Client: What surface does my minibinder cover on the polymerase beta nucleotidyltransferase domain-containing protein from candidate division TM6 bacterium GW2011_GWF2_30_66?

The target is: MSLKPEYKEKILGILTVLFPTAKIYLFGSRAGDKHGEMSDIDIAIEDITEIEPRRMGEAKNMLGESLIPYKIDIVNFHKVSKEMQYFIKKDGILWKS

The starting binder is: MKEEQIKELKKLRRKFRKRNKELGMLTYFLISGLRESSPSISEEAMKGFLKFVERNHPEYAKEVKELFKIIEKQ

Structure prediction before any mutation:
């Protein structure tokens, strides 16, 4: 089951304000065809500039305070392994370019 | 961004803090980012904020849109 559109739109609204130049990807189990309803929401943020750690913390805090009923994990695309970068680009879903 | 434009956004933030925690928080983060951003980055952030308001808090959409029009003309 894909994620409800209202959850996607809320996540994107928050992340666009915080990272206006970033590409945003859904990856992990929810990006595939088969996943459980309780699967985490895994988000990758790919910005052209270095992401300030404070900004990442603000994003995590705001998403954690949302009423979205799933754990939301966000990562900096440029800080994950090259293998993970490859799978995010290959199998992930681009939510915002 | 000009201090006059920031002052108007702070008025909006003060209103939203009283009405809705989510709006108050996001307006605060919008303002903090705008002080350090180029004009093109500022426009993208403000667009994202307006879309968020239109989708999640439609009762405030007209007010935000009108304020952003005023800010753009300055």
């Amino acid at each position: 089951m894909s994620l409800k559109p209202e959850y996607k739109e809320k996540i994107l609204g928050i992340l666009t304000v915080l990272f206006p130049t970033a590409k945003i990807y859904l990856f992990g189990s929810r990006a595939g065809d088969k996943h459980g309803e309780m699967s985490d929401i895994d988000i990758a943020i790919e910005d052209i500039t270095e992401i300030e750690p404070r900004r990442m913390g603000e994003a995590k805090n705001m998403l954690g305070e949302s009423l979205i009923p799933y754990k939301i994990d966000i990562v900096n695309f440029h800080k994950v392994s090259k293998e993970m970068q490859y799978f995010i680009k290959k199998d992930g879903i681009l939510w915002k370019s | 961004m000009k201090e006059e434009q920031i002052k108007e956004l702070k008025k909006l933030r003060r209103k939203f803090r009283k009405r809705n925690k989510e709006l108050g928080m996001l307006t605060y983060f919008l303002i903090s980012g705008l002080r350090e951003s180029s004009p093109s980055i500022s426009e993208e952030a403000m667009k994202g904020f307006l879309k968020f308001v239109e989708r999640n808090h439609p009762e405030y959409a007209k007010e935000v849109k009108e304020l952003f029009k005023i800010i753009e003309k300055q």

Consultant: It covers two helices and an adjoining loop. The target's I14, V17, L18 and M62 form a nonpolar patch, with P20 and T21 in the loop beside it and charged residues such as E9, K10, R55, E58 and E65 around the rim. The binder meets this surface with its second and third helices. All structures and binding outcomes here are predictions, with no measurement behind them.

Client: With the starting binder as the incumbent, what about E to K at position 22 together with F to W at position 29?

Consultant: The predicted effect is strongly negative. Binder E22 forms a salt bridge with target K10, while F29 lies against target L18, E58 and M62 and makes a backbone hydrogen bond to target R55. The variant has no reliable pose. Charge repulsion or the bulkier ring could be responsible, but the pair cannot be separated.

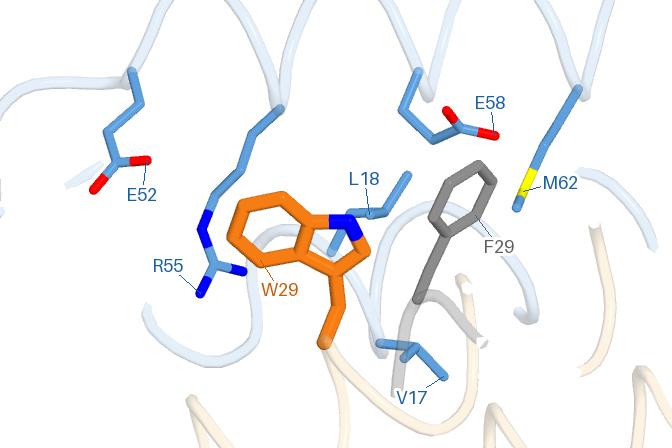
F to W at position 29 near target L18, R55, E58 and M62, with the old side chain gray, the new one orange and target residues blue. Each close-up shows one of several predicted models, with close polar atoms joined by dashes; a bond that most other predictions lack is treated as absent in the text.

Client: And G to A at position 33?

Consultant: The calculation disfavors it. The glycine grazes target R55, and the alanine only grazes target V17. Meanwhile, binder F29 and S32 lose their hydrogen bonds to target R55, and binder L30 leaves V17. The methyl group seems to disturb its neighbors without gaining useful packing.

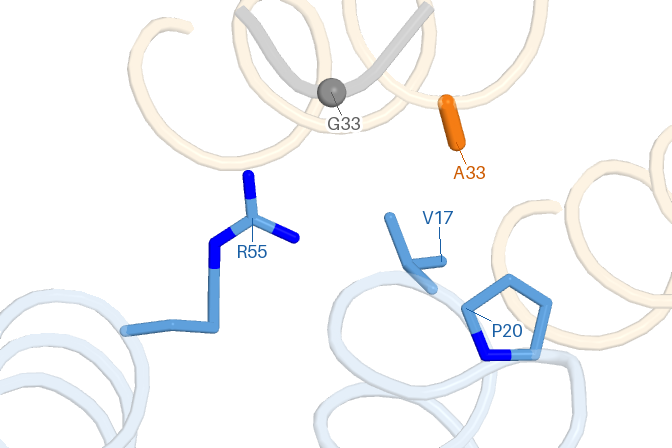
G to A at position 33, with target V17, P20 and R55.

Client: How does E to Y at position 36 fare?

Consultant: It is predicted to be neutral. Neither side chain holds a lasting contact with the target, which probably explains the indifference. The incumbent keeps E36.

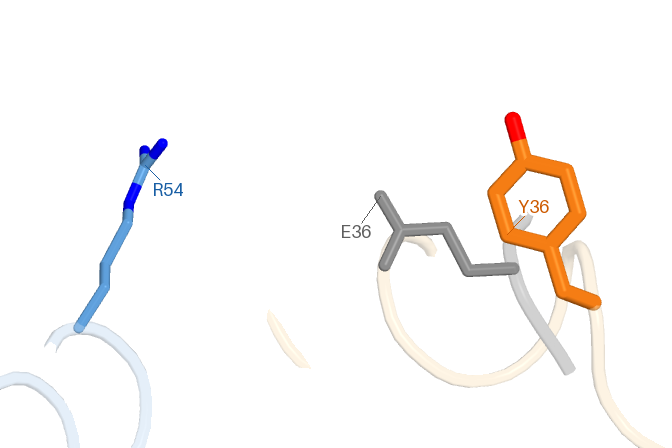
E to Y at position 36, beside target R54.

Client: What about L to A at position 26?

Consultant: That is predicted to be highly damaging. The leucine sits against target I14, V17 and M62, and with alanine no dependable pose emerges. Shortening it probably leaves a hollow over the middle of the nonpolar patch.

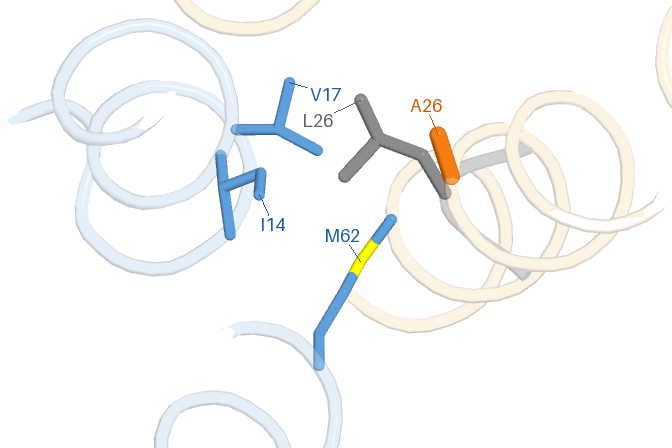
L to A at position 26, overlaid on the incumbent's pose, with target I14, V17 and M62.

Client: And L to T at position 30?

Consultant: The calculation strongly disfavors it. The leucine rests on target V17, whereas the threonine variant has no well-defined placement. Threonine is shorter, more polar and less suited to a helix, and any of these could matter.

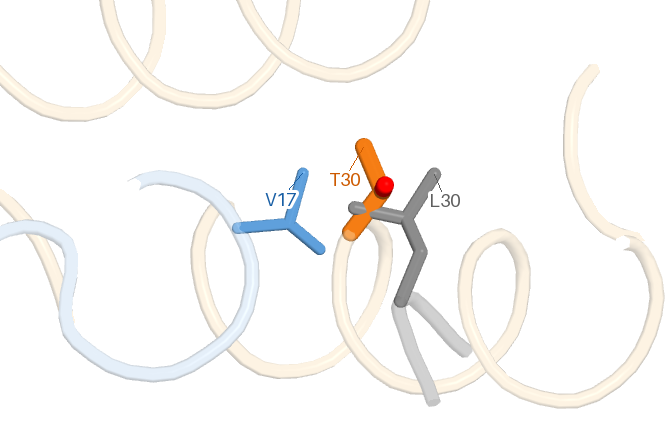
L to T at position 30, next to target V17.

Client: What happens with R to M at position 55 of the binder?

Consultant: The mutation is predicted to be tolerated, with no real change. The salt bridge to target E9 gives way to methionine packing against that residue, and binder E44 gains a bridge to target K96. The original charge pair looks replaceable, though the incumbent retains its arginine.

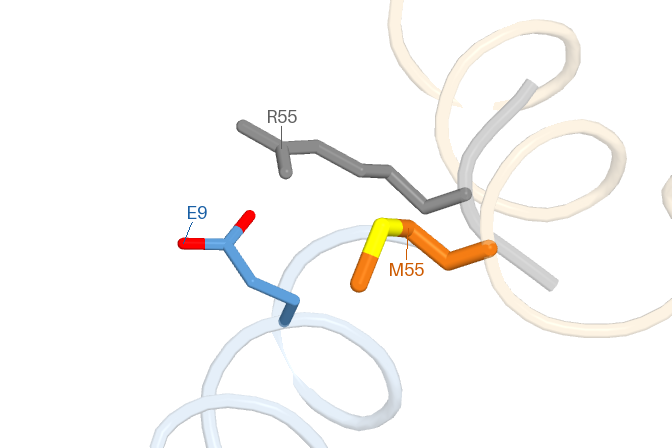
R to M at binder position 55, with target E9.

Client: How about F to A at position 49?

Consultant: Its predicted effect is sharply negative. The ring contacts target V17, and without it the binder cannot be placed with confidence. Such a large nonpolar group may also brace the binder's own helices.

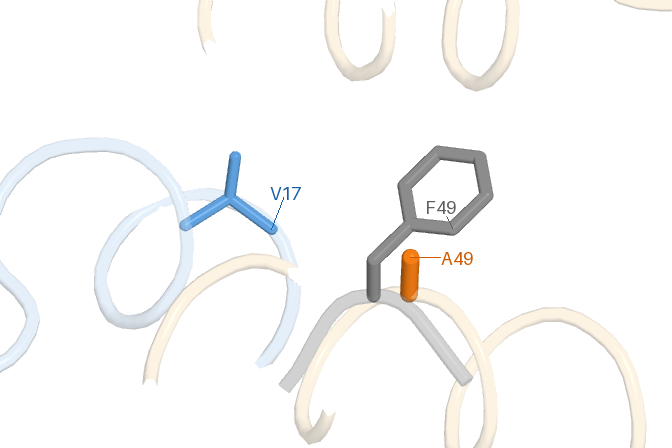
F to A at position 49, overlaid on the incumbent's pose, with target V17.

Client: What does G to V at position 33 do?

Consultant: It is predicted to be beneficial, and this variant becomes the incumbent. Where glycine hardly reaches target R55, valine packs against both R55 and L18. Binder E36 now forms salt bridges with target R54 and R55. The backbone hydrogen bond to R55 passes from binder F29 to S32, and binder E44 leaves target P20. Valine apparently fills a space that alanine is too small to span.

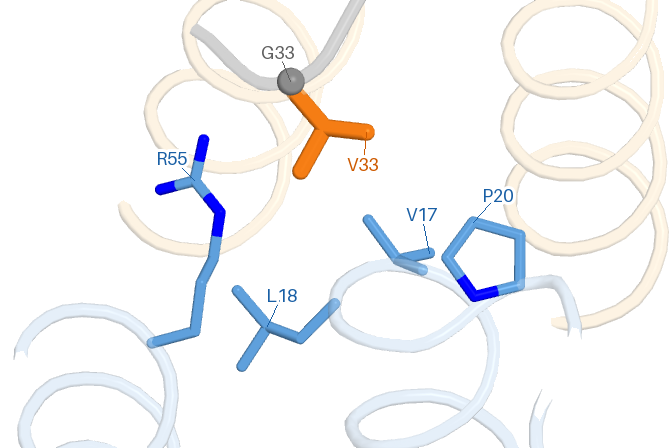
G to V at position 33, among target V17, L18, P20 and R55.

Client: What about E to Q at position 36 with F to W at position 52?

Consultant: Together they are predicted to be severely deleterious. Glutamine gives up the bridges to target R54 and R55. Tryptophan keeps the contacts with target K10 and G13 and adds I14, but binder E22 loses its bridge to K10. Position 36 may matter more now that it has charged partners, although the larger ring could equally be at fault.

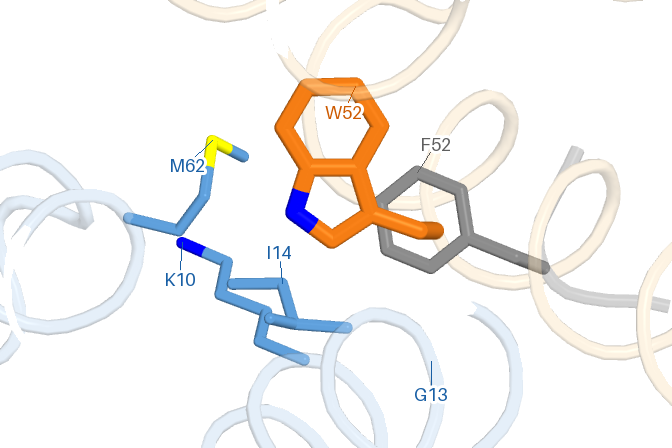
F to W at position 52, with target K10, G13, I14 and M62.

Client: And S to R at position 32?

Consultant: The predicted effect is negative. Serine hydrogen-bonds to target R55. Arginine reaches target E58 for a salt bridge, but brings its positive charge close to target R54 and R55. Binder V33 also loses its packing, and binder E36 its bridge to R54. Repulsion plausibly outweighs the new pairing.

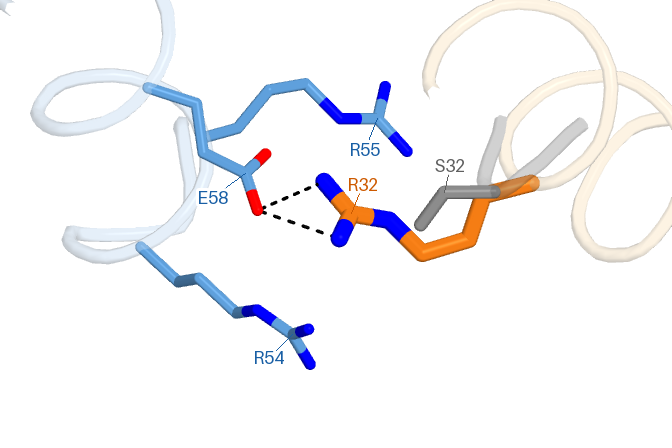
S to R at position 32, near target R54, R55 and E58.

Client: How does G to N at position 48 come out?

Consultant: The calculation strongly favors it, making this the new incumbent. Glycine only brushes target T16 and V17, whereas asparagine lies against both and hydrogen-bonds to the T16 backbone. Binder M25, E44 and N56 gain contacts with target N61, P20 and K10 respectively, though binder L26 loses target I14 and F49 loses V17. The amide likely helps by filling a gap and anchoring to the target's main chain.

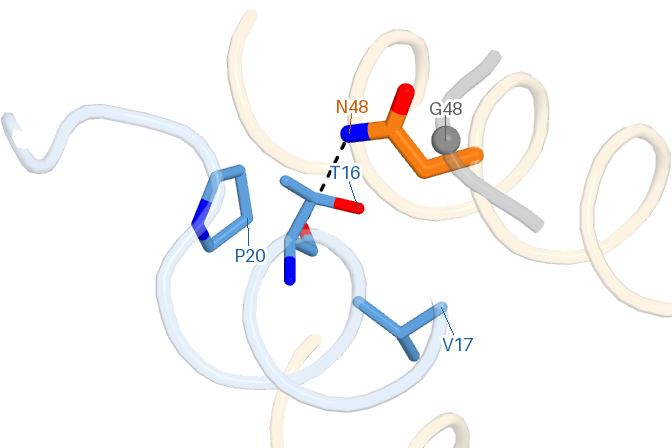
G to N at position 48, with target T16, V17 and P20.

Client: What about L to V at position 30?

Consultant: It is predicted to be damaging. Leucine's packing on target V17 dwindles to a faint touch, while binder M25 loses target N61 and E65, and binder V33 loses target L18. Valine and threonine are both short and branched near the backbone, so this position seems to need reach as well as nonpolar character.

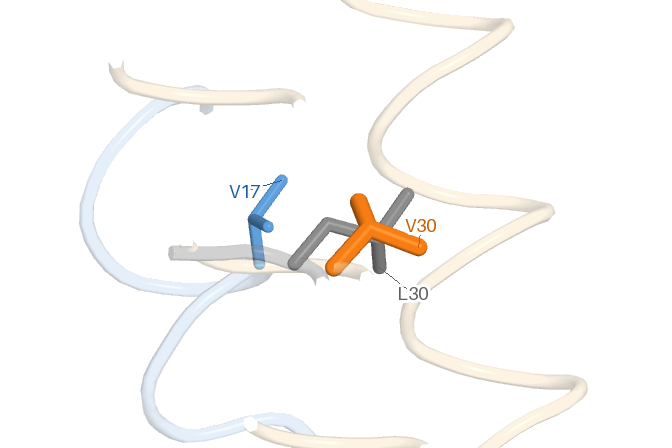
L to V at position 30, beside target V17.

Client: And F to L at position 52?

Consultant: This is heavily disfavored by the calculation. Phenylalanine spans target K10, G13 and I14, but leucine retains only G13, and binder N56 loses K10 too. A glycine leaves a flat spot on the target helix, which a ring probably covers better.

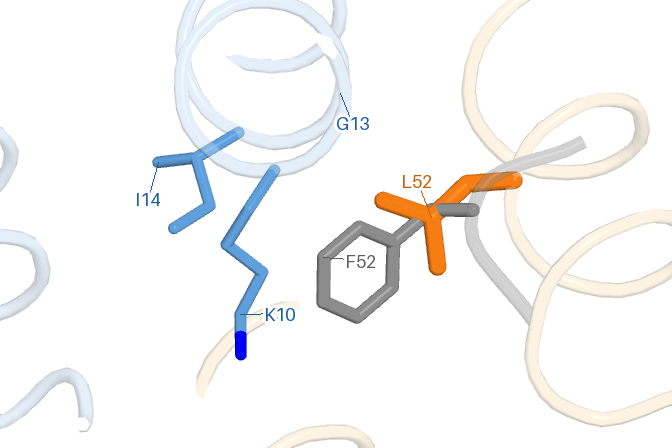
F to L at position 52, against target K10, G13 and I14.

Client: What of M to F at position 25 plus L to Q at position 26?

Consultant: Their predicted effect is very negative. The methionine lies along target N61, M62 and E65, and the leucine meets target V17 and M62. With both replaced, there is no trustworthy pose. Burying a polar amide on the nonpolar patch is a plausible cost, but the ring at 25 may contribute.

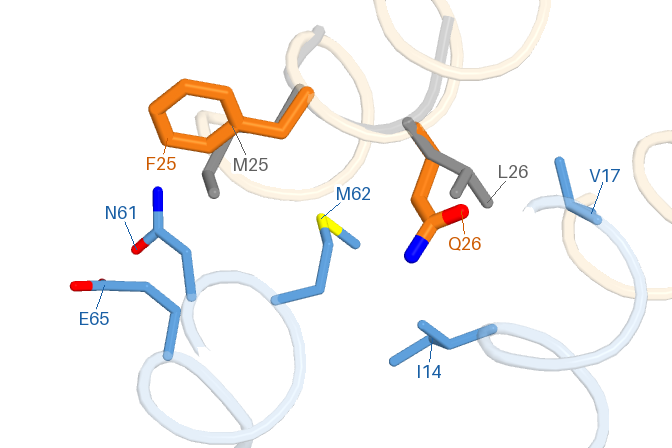
M to F at position 25 and L to Q at position 26, overlaid on the incumbent's pose, with target I14, V17, N61, M62 and E65.

Client: What of L to F at position 26 plus L to M at position 30?

Consultant: The pair is predicted to be advantageous, and both mutations enter the incumbent. Phenylalanine keeps leucine's contacts with target V17 and M62 and extends to I14 and L18, while methionine preserves the V17 contact. Binder F29 trades target L18 for N61, and binder V33 gains target P20. Fuller coverage of the patch may explain the gain, though neither mutation can be credited alone.

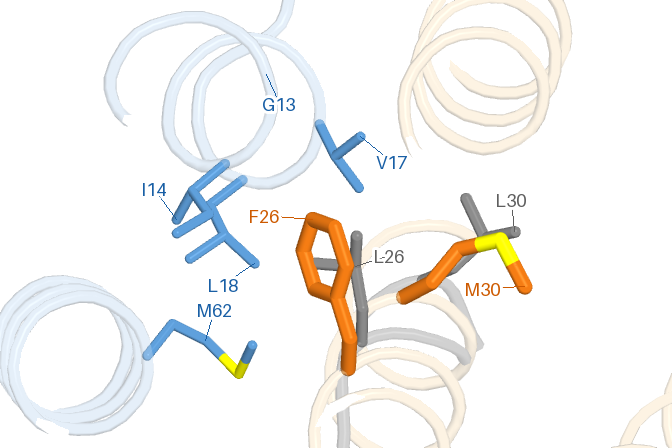
L to F at position 26 and L to M at position 30, with target G13, I14, V17, L18 and M62.

Client: How does I to Q at position 41 do?

Consultant: It is predicted to be strongly deleterious. Isoleucine covers P20 and T21 in the target's loop, whereas glutamine keeps only T21. Binder V33 loses P20 as well, and a new hydrogen bond from binder S32 to target E58 does not make up for it. The proline ring appears to suit a nonpolar partner.

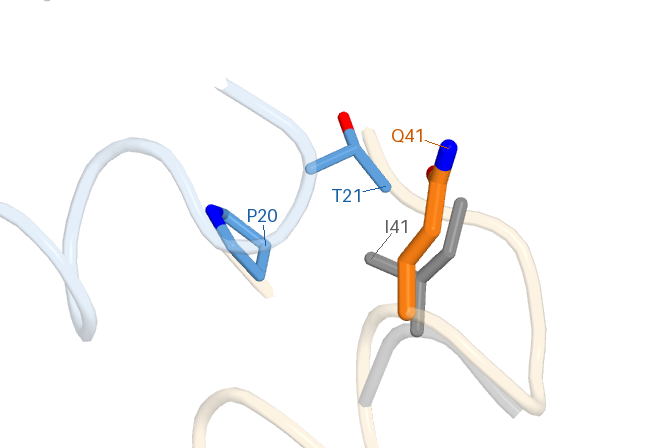
I to Q at position 41, by target P20 and T21.

Client: And F to A at position 26?

Consultant: The calculation disfavors it by a wide margin. The ring joins target I14, V17, L18 and M62, and with alanine no convincing pose remains. As when alanine replaces leucine here, the likely cause is lost nonpolar bulk at the center.

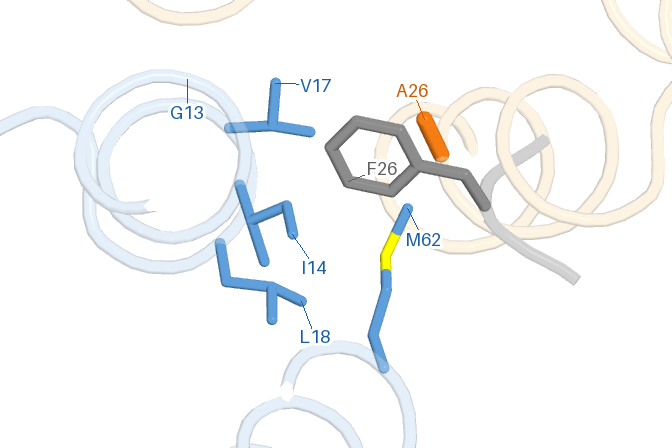
F to A at position 26, with target G13, I14, V17, L18 and M62.

Client: What about A to E at position 45?

Consultant: A large negative effect is predicted. Alanine sits in light contact with target V17 and P20, and the glutamate variant finds no settled pose. There is probably little room here, and little to stabilize a buried charge.

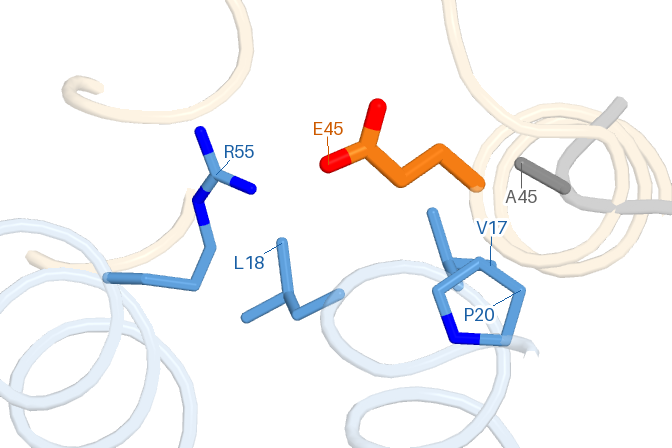
A to E at position 45, overlaid on the incumbent's pose, with target V17, L18, P20 and R55.

Client: Which design comes out best overall?

Consultant: The one carrying L to F at position 26, L to M at position 30, G to V at position 33 and G to N at position 48. The calculation favors it far above the start and models its interface confidently.

Its sequence is: MKEEQIKELKKLRRKFRKRNKELGMFTYFMISVLRESSPSISEEAMKNFLKFVERNHPEYAKEVKELFKIIEKQ

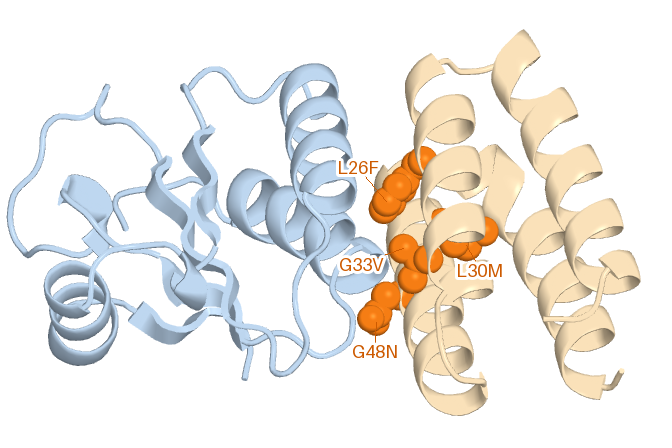
The whole final complex, with the target pale blue, the binder pale orange and side chains that differ from the start as orange spheres.

Client: So what does this target want from a binder?

Consultant: The predictions favor thorough nonpolar coverage of target I14, V17, L18 and M62. On the binder, that means a large hydrophobic residue at 26, a long one at 30 and valine at 33, flanked by M25 and F29. They also favor keeping F49, phenylalanine at 52 over target G13, isoleucine at 41 against the loop and a small residue at 45.

Around that core, they favor asparagine at 48 for the target's T16 backbone and serine at 32 beside target R55. Binder E22 and E36 complement the target's positive charges, though their individual worth is uncertain, while binder R55 appears replaceable. The changes to avoid, by these predictions, are shrinking the core side chains, putting polar or charged groups against the nonpolar patch or P20, and bringing positive charge near target R54 and R55.